The target is the PurS subunit of phosphoribosylformylglycinamidine synthase from Verrucomicrobiota.

Target sequence: MKVKVVVMPKAAVLDPQGNAVRDAMRHLGMPEVRSVRIGKYMEIEVDGENGELESRLHGLCRDLLSNPVIEDYELQKAEVPSTPAFGVADKEQKSEVRSHKSEDRGQRSQVR

Starting minibinder sequence: SNNLSLEEKIAQYREQLEAIEDSLRKLNRFEREPIESPKAKAGFVAFIAWQKGYYLEIYPYIKKTADELLAQQ

Predicted complex (target, then binder):
């Protein structure tokens, strides 16, 4: 199965990285920027799909990929690209996948 | 909402600081996990360092804020 994980700081937690980016954007010509929030995005592929695998994945989201007291994570199963794959504007040669969401073969998402 | 008392805000920041300390301990344990491939080990250590870096960056800001609130008592 393929999943997407987004980790964001909770609203009540100070975000100095976001504030630094906001201040930089203001100094670079966008004084209208009121806030910036920075998070982490990961794509994870797992060989197989069952409730036990999902449970272990949630455990790693809490223990390795985030801190549940100061961060929220969202885990979503990746959707298969929509059908039909016509090669209309941009030839979708890789769009063999027809709106199929069941797990197949995974690969690990990369850490940035 | 915005109606937390001063004491409640201080307690919230202390909880955040403790959570960060716990995460740093967990990440240090993960970093010691035996991984057979040297390339995979190096990549994992780099990810752990990235995670620790974030927590180490925000910790002093939270602590400073908590200390400033304590000084108002």
């Amino acid at each position: 199965m393929k999943v997407k994980v987004v980790v964001m700081p909770k609203a009540a937690v100070l975000d100095p990285q976001g504030n630094a980016v906001r201040d930089a954007m203001r100094h670079l010509g966008m004084p209208e920027v009121r806030s910036v929030r920075i998070g982490k995005y990961m794509e994870i592929e797992v060989d197989g799909e069952n409730g036990e695998l999902e449970s272990r994945l949630h455990g790693l989201c809490r223990d390795l990929l985030s801190n549940p007291v100061i961060e929220d994570y969202e885990l979503q199963k990746a959707e298969v690209p929509s059908t039909p794959a016509f090669g209309v504007a941009d030839k979708e040669q890789k769009s063999e996948v027809r709106s199929h969401k069941s797990e197949d073969r995974g690969q690990r998402s990369q850490v940035r | 909402s915005n109606n937390l008392s001063l004491e409640e805000k201080i307690a919230q920041y202390r909880e955040q600081l403790e959570a960060i300390e716990d995460s740093l301990r967990k990440l240090n344990r993960f970093e010691r996990e035996p991984i057979e491939s040297p390339k995979a080990k190096a990549g994992f250590v780099a990810f752990i360092a990235w995670q620790k870096g974030y927590y180490l960056e925000i910790y002093p800001y939270i602590k400073k804020t908590a200390d400033e609130l304590l000084a108002q008592q």

All structures and binding effects described here are computed predictions rather than measurements.

## Candidate 1

The binder substitutions E15V, F30H and Y54K leave the predicted hold on the target looser than at the start. Originally, E15 and F30 in the first helix rest against target V69 and D63/L64, respectively, while Y54 in the second meets target Q17. The variant cannot be placed reliably, so the cause is unresolved and the starting design stays.

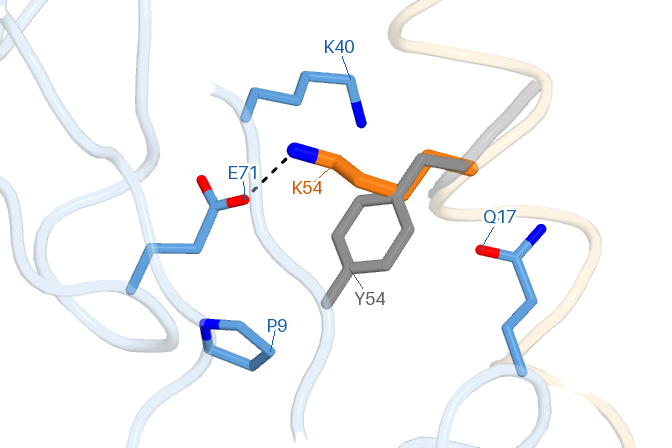
Y54K near target P9, Q17, K40 and E71, with the old side chain gray, the new one orange and target residues blue. Each close-up shows one of several predicted models, with close polar atoms joined by dashes; the text goes by what most predictions agree on, which may be fewer bonds.

## Candidate 2

For the F47L and Y55W variant, predicted binding strength shrinks. Binder F47 covers target L64 and L65, and binder Y55 hydrogen-bonds to target E71 and the N67 backbone. Leucine offers less surface and tryptophan lacks the hydroxyl, but without a dependable model of the complex both explanations remain conjecture.

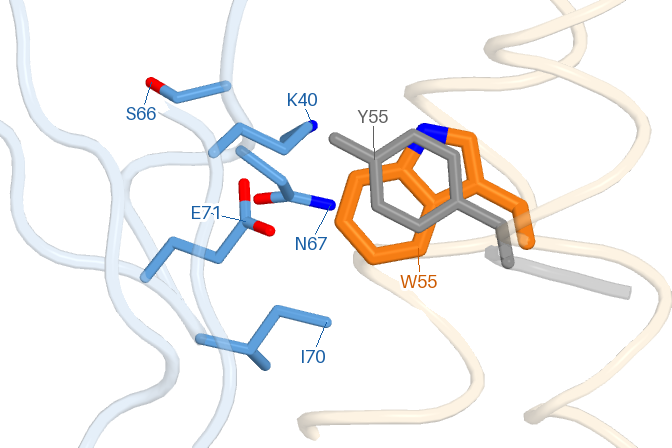
Y55W beside target K40, S66, N67, I70 and E71.

## Candidate 3

The binder is modified through A19S, V45L and E57I, and its predicted affinity rises. Binder S19 keeps alanine's backbone hydrogen bond to target N67 and adds one through its hydroxyl. Binder I57 still touches target Q17, though without glutamate's hydrogen bond, and position 45 stays off the interface. The added bond may help outweigh lost packing against target V13, L14 and D63. All three substitutions are carried forward.

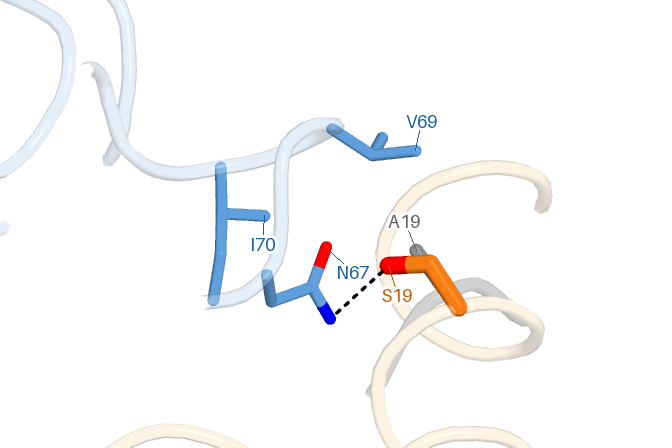
A19S beside target N67, V69 and I70.

## Candidate 4

L27R, F30Q and Y61F leave the modelled hold far looser than in the best design so far. Beforehand, binder F30 leans on target L64, binder L27 grazes it, and binder Y61 meets target P16. The variant has no trustworthy placement, although polar side chains plausibly make poor partners for that leucine.

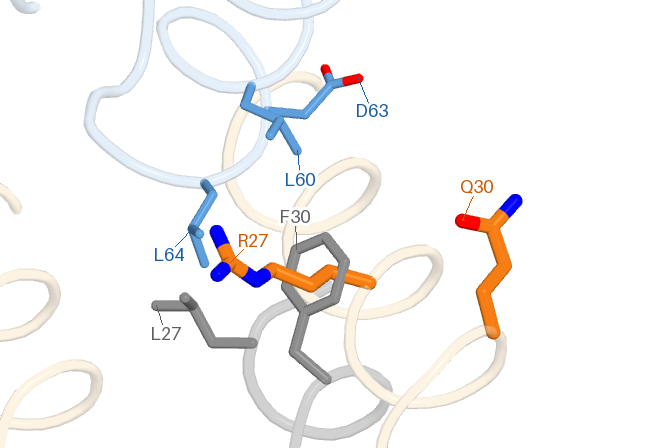
F30Q and L27R, overlaid on the earlier design's pose, near target L60, D63 and L64.

## Candidate 5

With Q16V and F30D, computed binding strength shrinks sharply. The replaced binder residues lie against target I70 and L64, respectively, and the new arrangement is uncertain. Aspartate would remove a nonpolar ring and bring negative charge near target D63, a possible penalty that cannot be separated from the effect of Q16V.

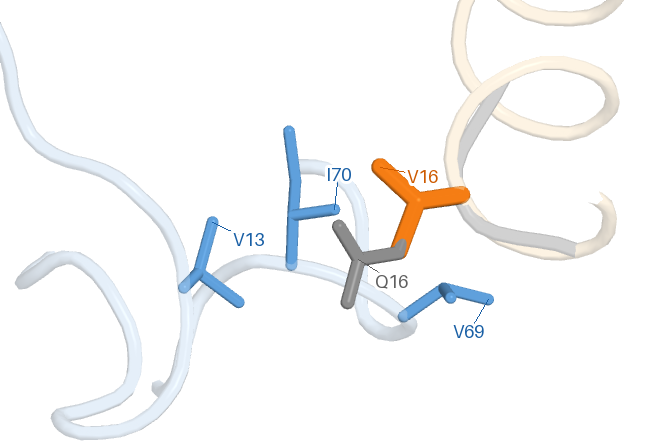
Q16V, overlaid on the earlier design's pose, near target V13, V69 and I70.

## Candidate 6

S19A and T65V alter the binder, and its expected affinity falls. Alanine gives up the side-chain hydrogen bond to target N67, while binder V65 and I62 gain packing against target L14. A decline despite this extra packing supports a role for the serine hydroxyl, without isolating it.

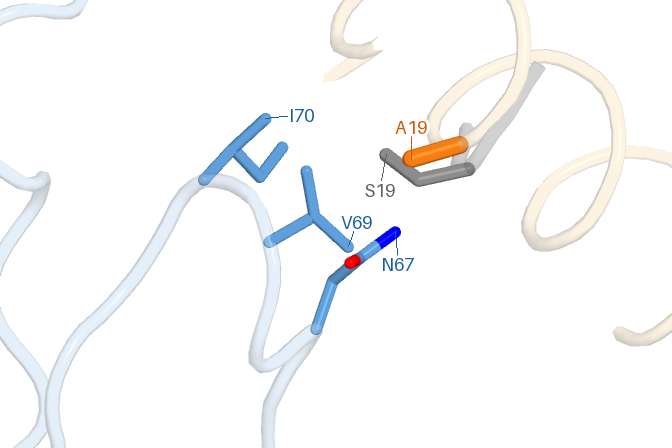
S19A beside target N67, V69 and I70.

## Candidate 7

F47L and Q51Y loosen the predicted hold. Binder L47 reaches target L64 but no longer L65. Binder Y51 retains glutamine's hydrogen bond to the target L65 backbone while losing those to K40 and the L64 backbone. Binder Y55 also loses its bonds to target N67 and E71, suggesting a disturbance that spreads along the second helix.

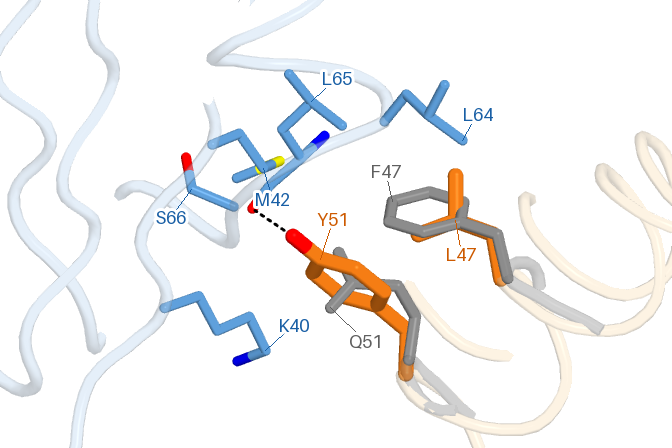
Q51Y and F47L near target K40, M42, L64, L65 and S66.

## Candidate 8

For the I20L, F47Y and I57V variant, modelled binding weakens. Binder L20 preserves contact with target I70, but the shorter V57 leaves target Q17 and only brushes P16. Binder Y47 hydrogen-bonds to the target L64 backbone as binder Q51 loses its bond there, so the new hydroxyl may merely displace an existing partner.

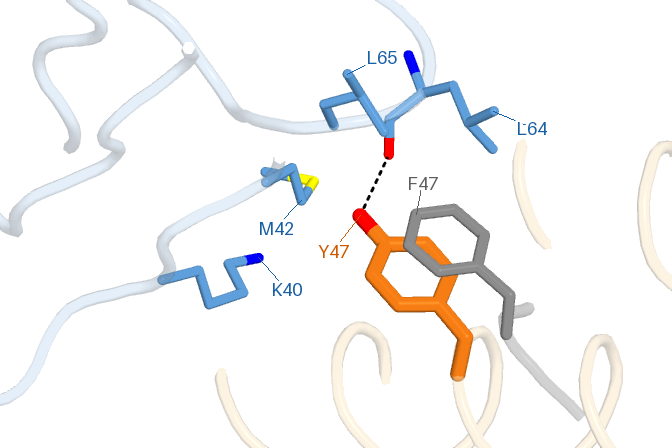
F47Y near target K40, M42, L64 and L65.

## Candidate 9

The binder receives E15Q, F44V and F47Y, and its computed affinity falls. Binder Q15 still meets target V69, whereas V44 forfeits a marginal contact with target L64 and Y47 retains only target L65. Binder Q51 again loses its bond to the target L64 backbone, making poorer engagement of that leucine a likely contributor.

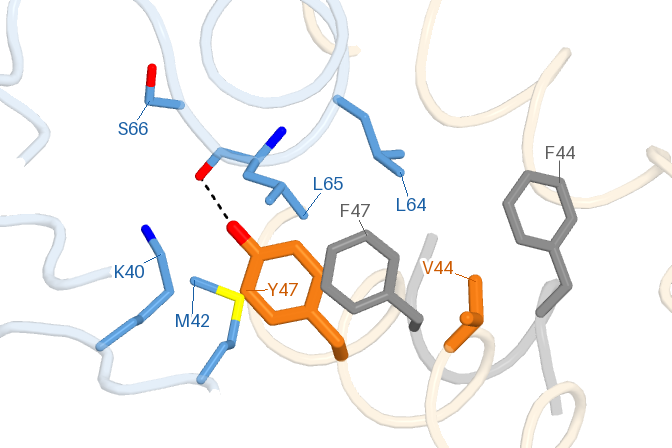
F47Y and F44V near target K40, M42, L64, L65 and S66.

## Candidate 10

Y54N leaves the predicted hold tighter than in the best design so far. The binder's tyrosine, by now resting against target E71, gives way to a compact amide that hydrogen-bonds to target Q17. Binder F30 and I58 also gain contacts with target D63 and L14, respectively, perhaps because the smaller residue lets the helices settle. The gain belongs to this lone substitution, which is kept.

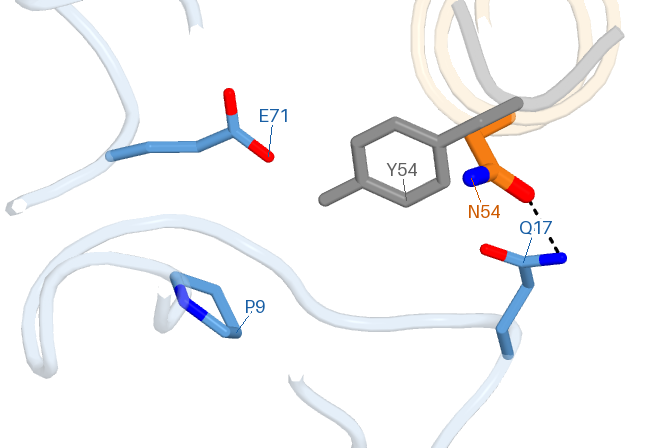
Y54N near target P9, Q17 and E71.

## Candidate 11

For the E15K, N54L and Y55F variant, expected binding strength drops steeply. Binder K15 stays against target V69, but L54 trades the hydrogen bond to target Q17 for contact with K40. Binder F55 still touches target N67 and I70 yet, lacking a hydroxyl, bonds to neither the N67 backbone nor E71. These polar losses probably contribute heavily.

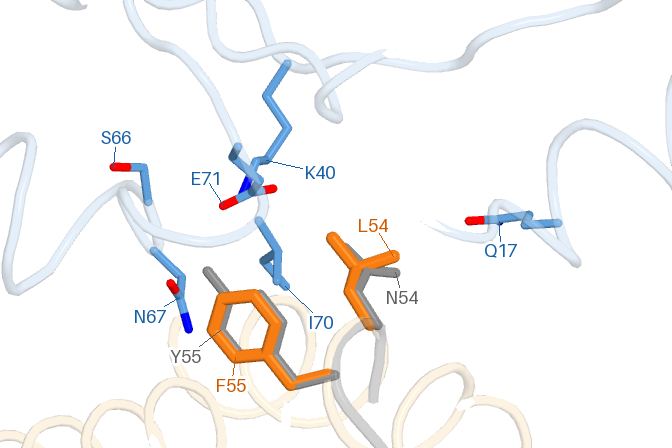
Y55F and N54L near target Q17, K40, N67, I70 and E71.

## Candidate 12

S19G, L45V and A66L modify the binder, and its predicted affinity falls greatly. Glycine keeps the backbone bond to target N67 but loses the side-chain bond and the contact with target V69, and it may also destabilize the first helix. Binder positions 45 and 66 make no lasting target contact, so suspicion rests mainly on glycine.

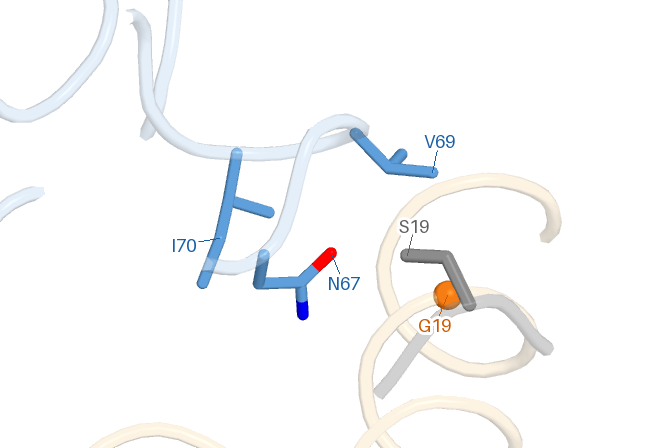
S19G beside target N67, V69 and I70.

## Candidate 13

F47W, N54D and I57L leave the computed hold looser. Binder W47 extends to target M42, D54 exchanges the bond to target Q17 for a salt bridge with K40, and L57 keeps target Q17 but loses P16. Meanwhile, target D63 loses its salt bridge with binder K26 and its contact with F30, and binder Q51 loses its bond to the target L64 backbone. The new interactions apparently fail to compensate.

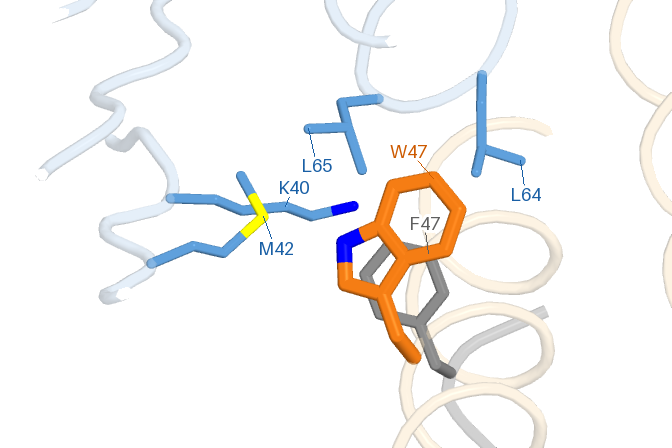
F47W near target K40, M42, L64 and L65.

## Candidate 14

With E36P, K39E and K63R, predicted binding strength grows. Binder position 36 lies in the loop and the others in the second helix, none in sustained contact with the target before or after. Proline might stiffen the loop, but the contacts do not explain the gain. All three are retained.

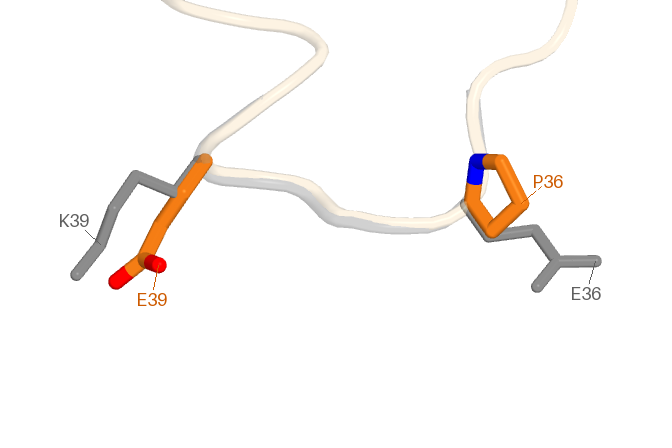
E36P and K39E, with no target residue close enough to draw.

## Candidate 15

The binder takes on Q16W and Q51V, and its modelled affinity falls. Binder W16 adds target A12 and V13 to the existing I70 contact, and binder F47 reaches target M42. Valine, however, cannot reproduce glutamine's hydrogen bonds to target K40 and the L64 and L65 backbone, which seem worth more than the added surface.

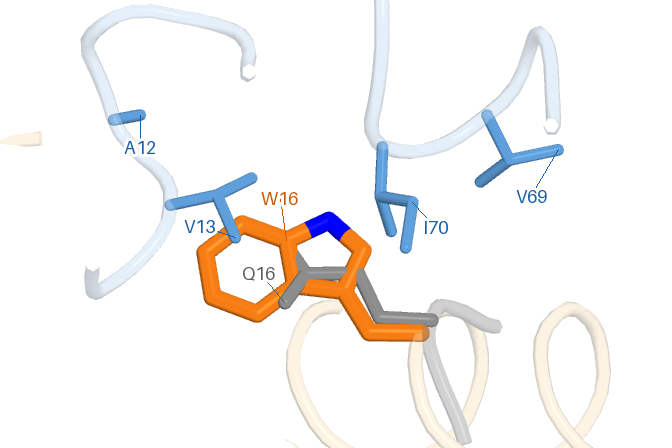
Q16W near target A12, V13, V69 and I70.

## Candidate 16

E31A and A66L tighten the predicted hold, and both join the best design so far. Neither binder position steadily touches the target in either form, so contacts offer no explanation. A66L also appears in candidate 12, showing that a substitution cannot be judged from one combination.

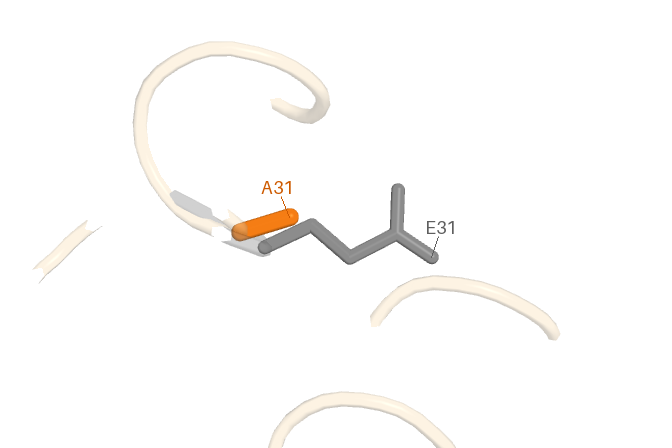
E31A, with no target residue near enough to draw.

## Candidate 17

For the Q12M, E15H and L24F variant, computed binding strength persists at about the same level. Binder H15 meets target V69 just as glutamate does, suggesting that this contact needs no negative charge, while binder positions 12 and 24 remain off the interface. The substitutions are not adopted.

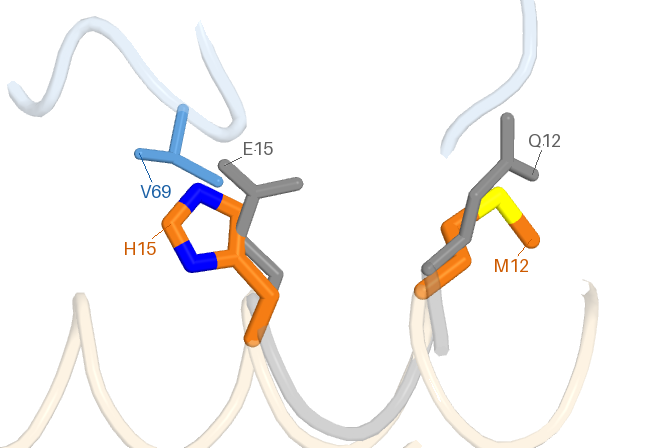
E15H and Q12M with target V69.

## Candidate 18

P38R and P60N modify the binder, and its expected affinity holds roughly steady. Neither second-helix position engages the target directly. Binder Y61, I62 and T65 gain contact with target L14, possibly because removing a proline relaxes the helix, but no clear benefit follows and the pair is set aside.

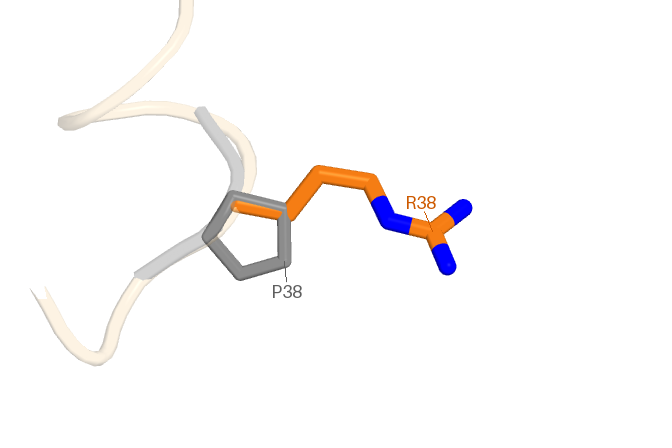
P38R, with no target residue within drawing range.

## Candidate 19

K26Y, F47Y and I58V leave the predicted hold looser. Binder Y26 cannot form lysine's salt bridge with target D63, and V58 keeps target P16 but loses L14. Binder Y47 leaves target L65 and bonds to the L64 backbone, where binder Q51 once more loses its bond. Any of these losses could contribute.

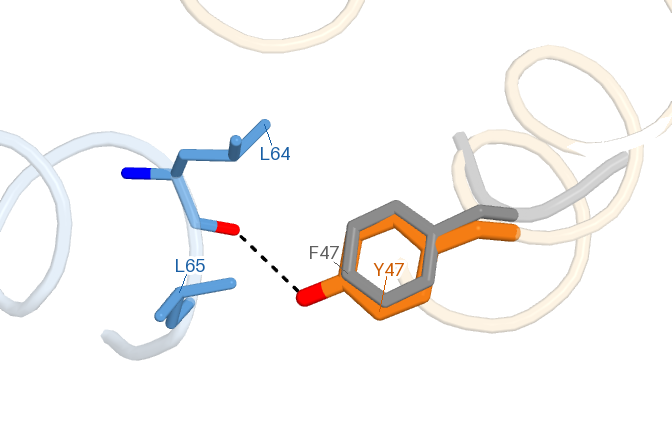
F47Y beside target L64 and L65.

## What the predictions favor

The best design overall is candidate 16, predicted to bind far better than the start. It carries A19S, E31A, E36P, K39E, V45L, Y54N, E57I, K63R and A66L, and its interface is modelled with confidence.

Final sequence: SNNLSLEEKIAQYREQLESIEDSLRKLNRFAREPIPSPEAKAGFLAFIAWQKGNYLIIYPYIRKTLDELLAQQ

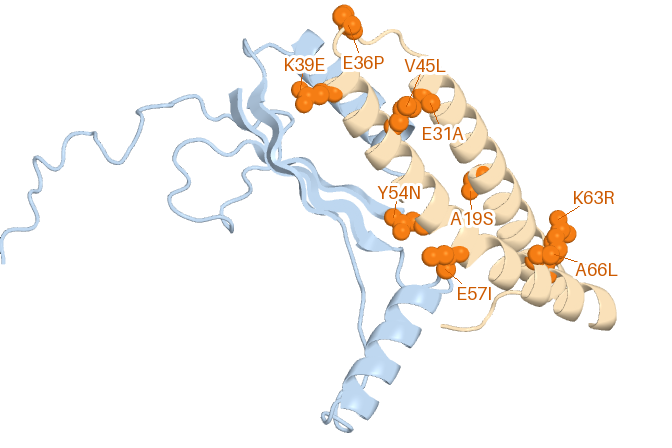
The final complex, with the target pale blue, the binder pale orange and side chains that differ from the start as orange spheres.

The predictions favor a binder that offers specific hydrogen bonds to the target's N67 loop and its neighbors. Binder S19 and S23 engage target N67, Y55 links that residue's backbone with target E71, and Q51 joins target K40 to the L64 and L65 backbone. Binder K26 supplies a positive charge opposite target D63. Asparagine over tyrosine at binder position 54 is the only preference established in isolation, although its bond to target Q17 is not evident in the final model.

Around these polar groups, the models favor nonpolar cover: binder F30, F44 and F47 around target L64, I20 against target I70, I57 against target Q17, and I58 and Y61 over the target's L14 and P16 patch. With the caution that these changes come in combinations, the predictions argue against polar residues at binder position 30, replacing F47 even with another aromatic, shortening I57 or I58, and giving up the hydrogen bonds of S19, Q51 or Y55, even where packing is gained elsewhere.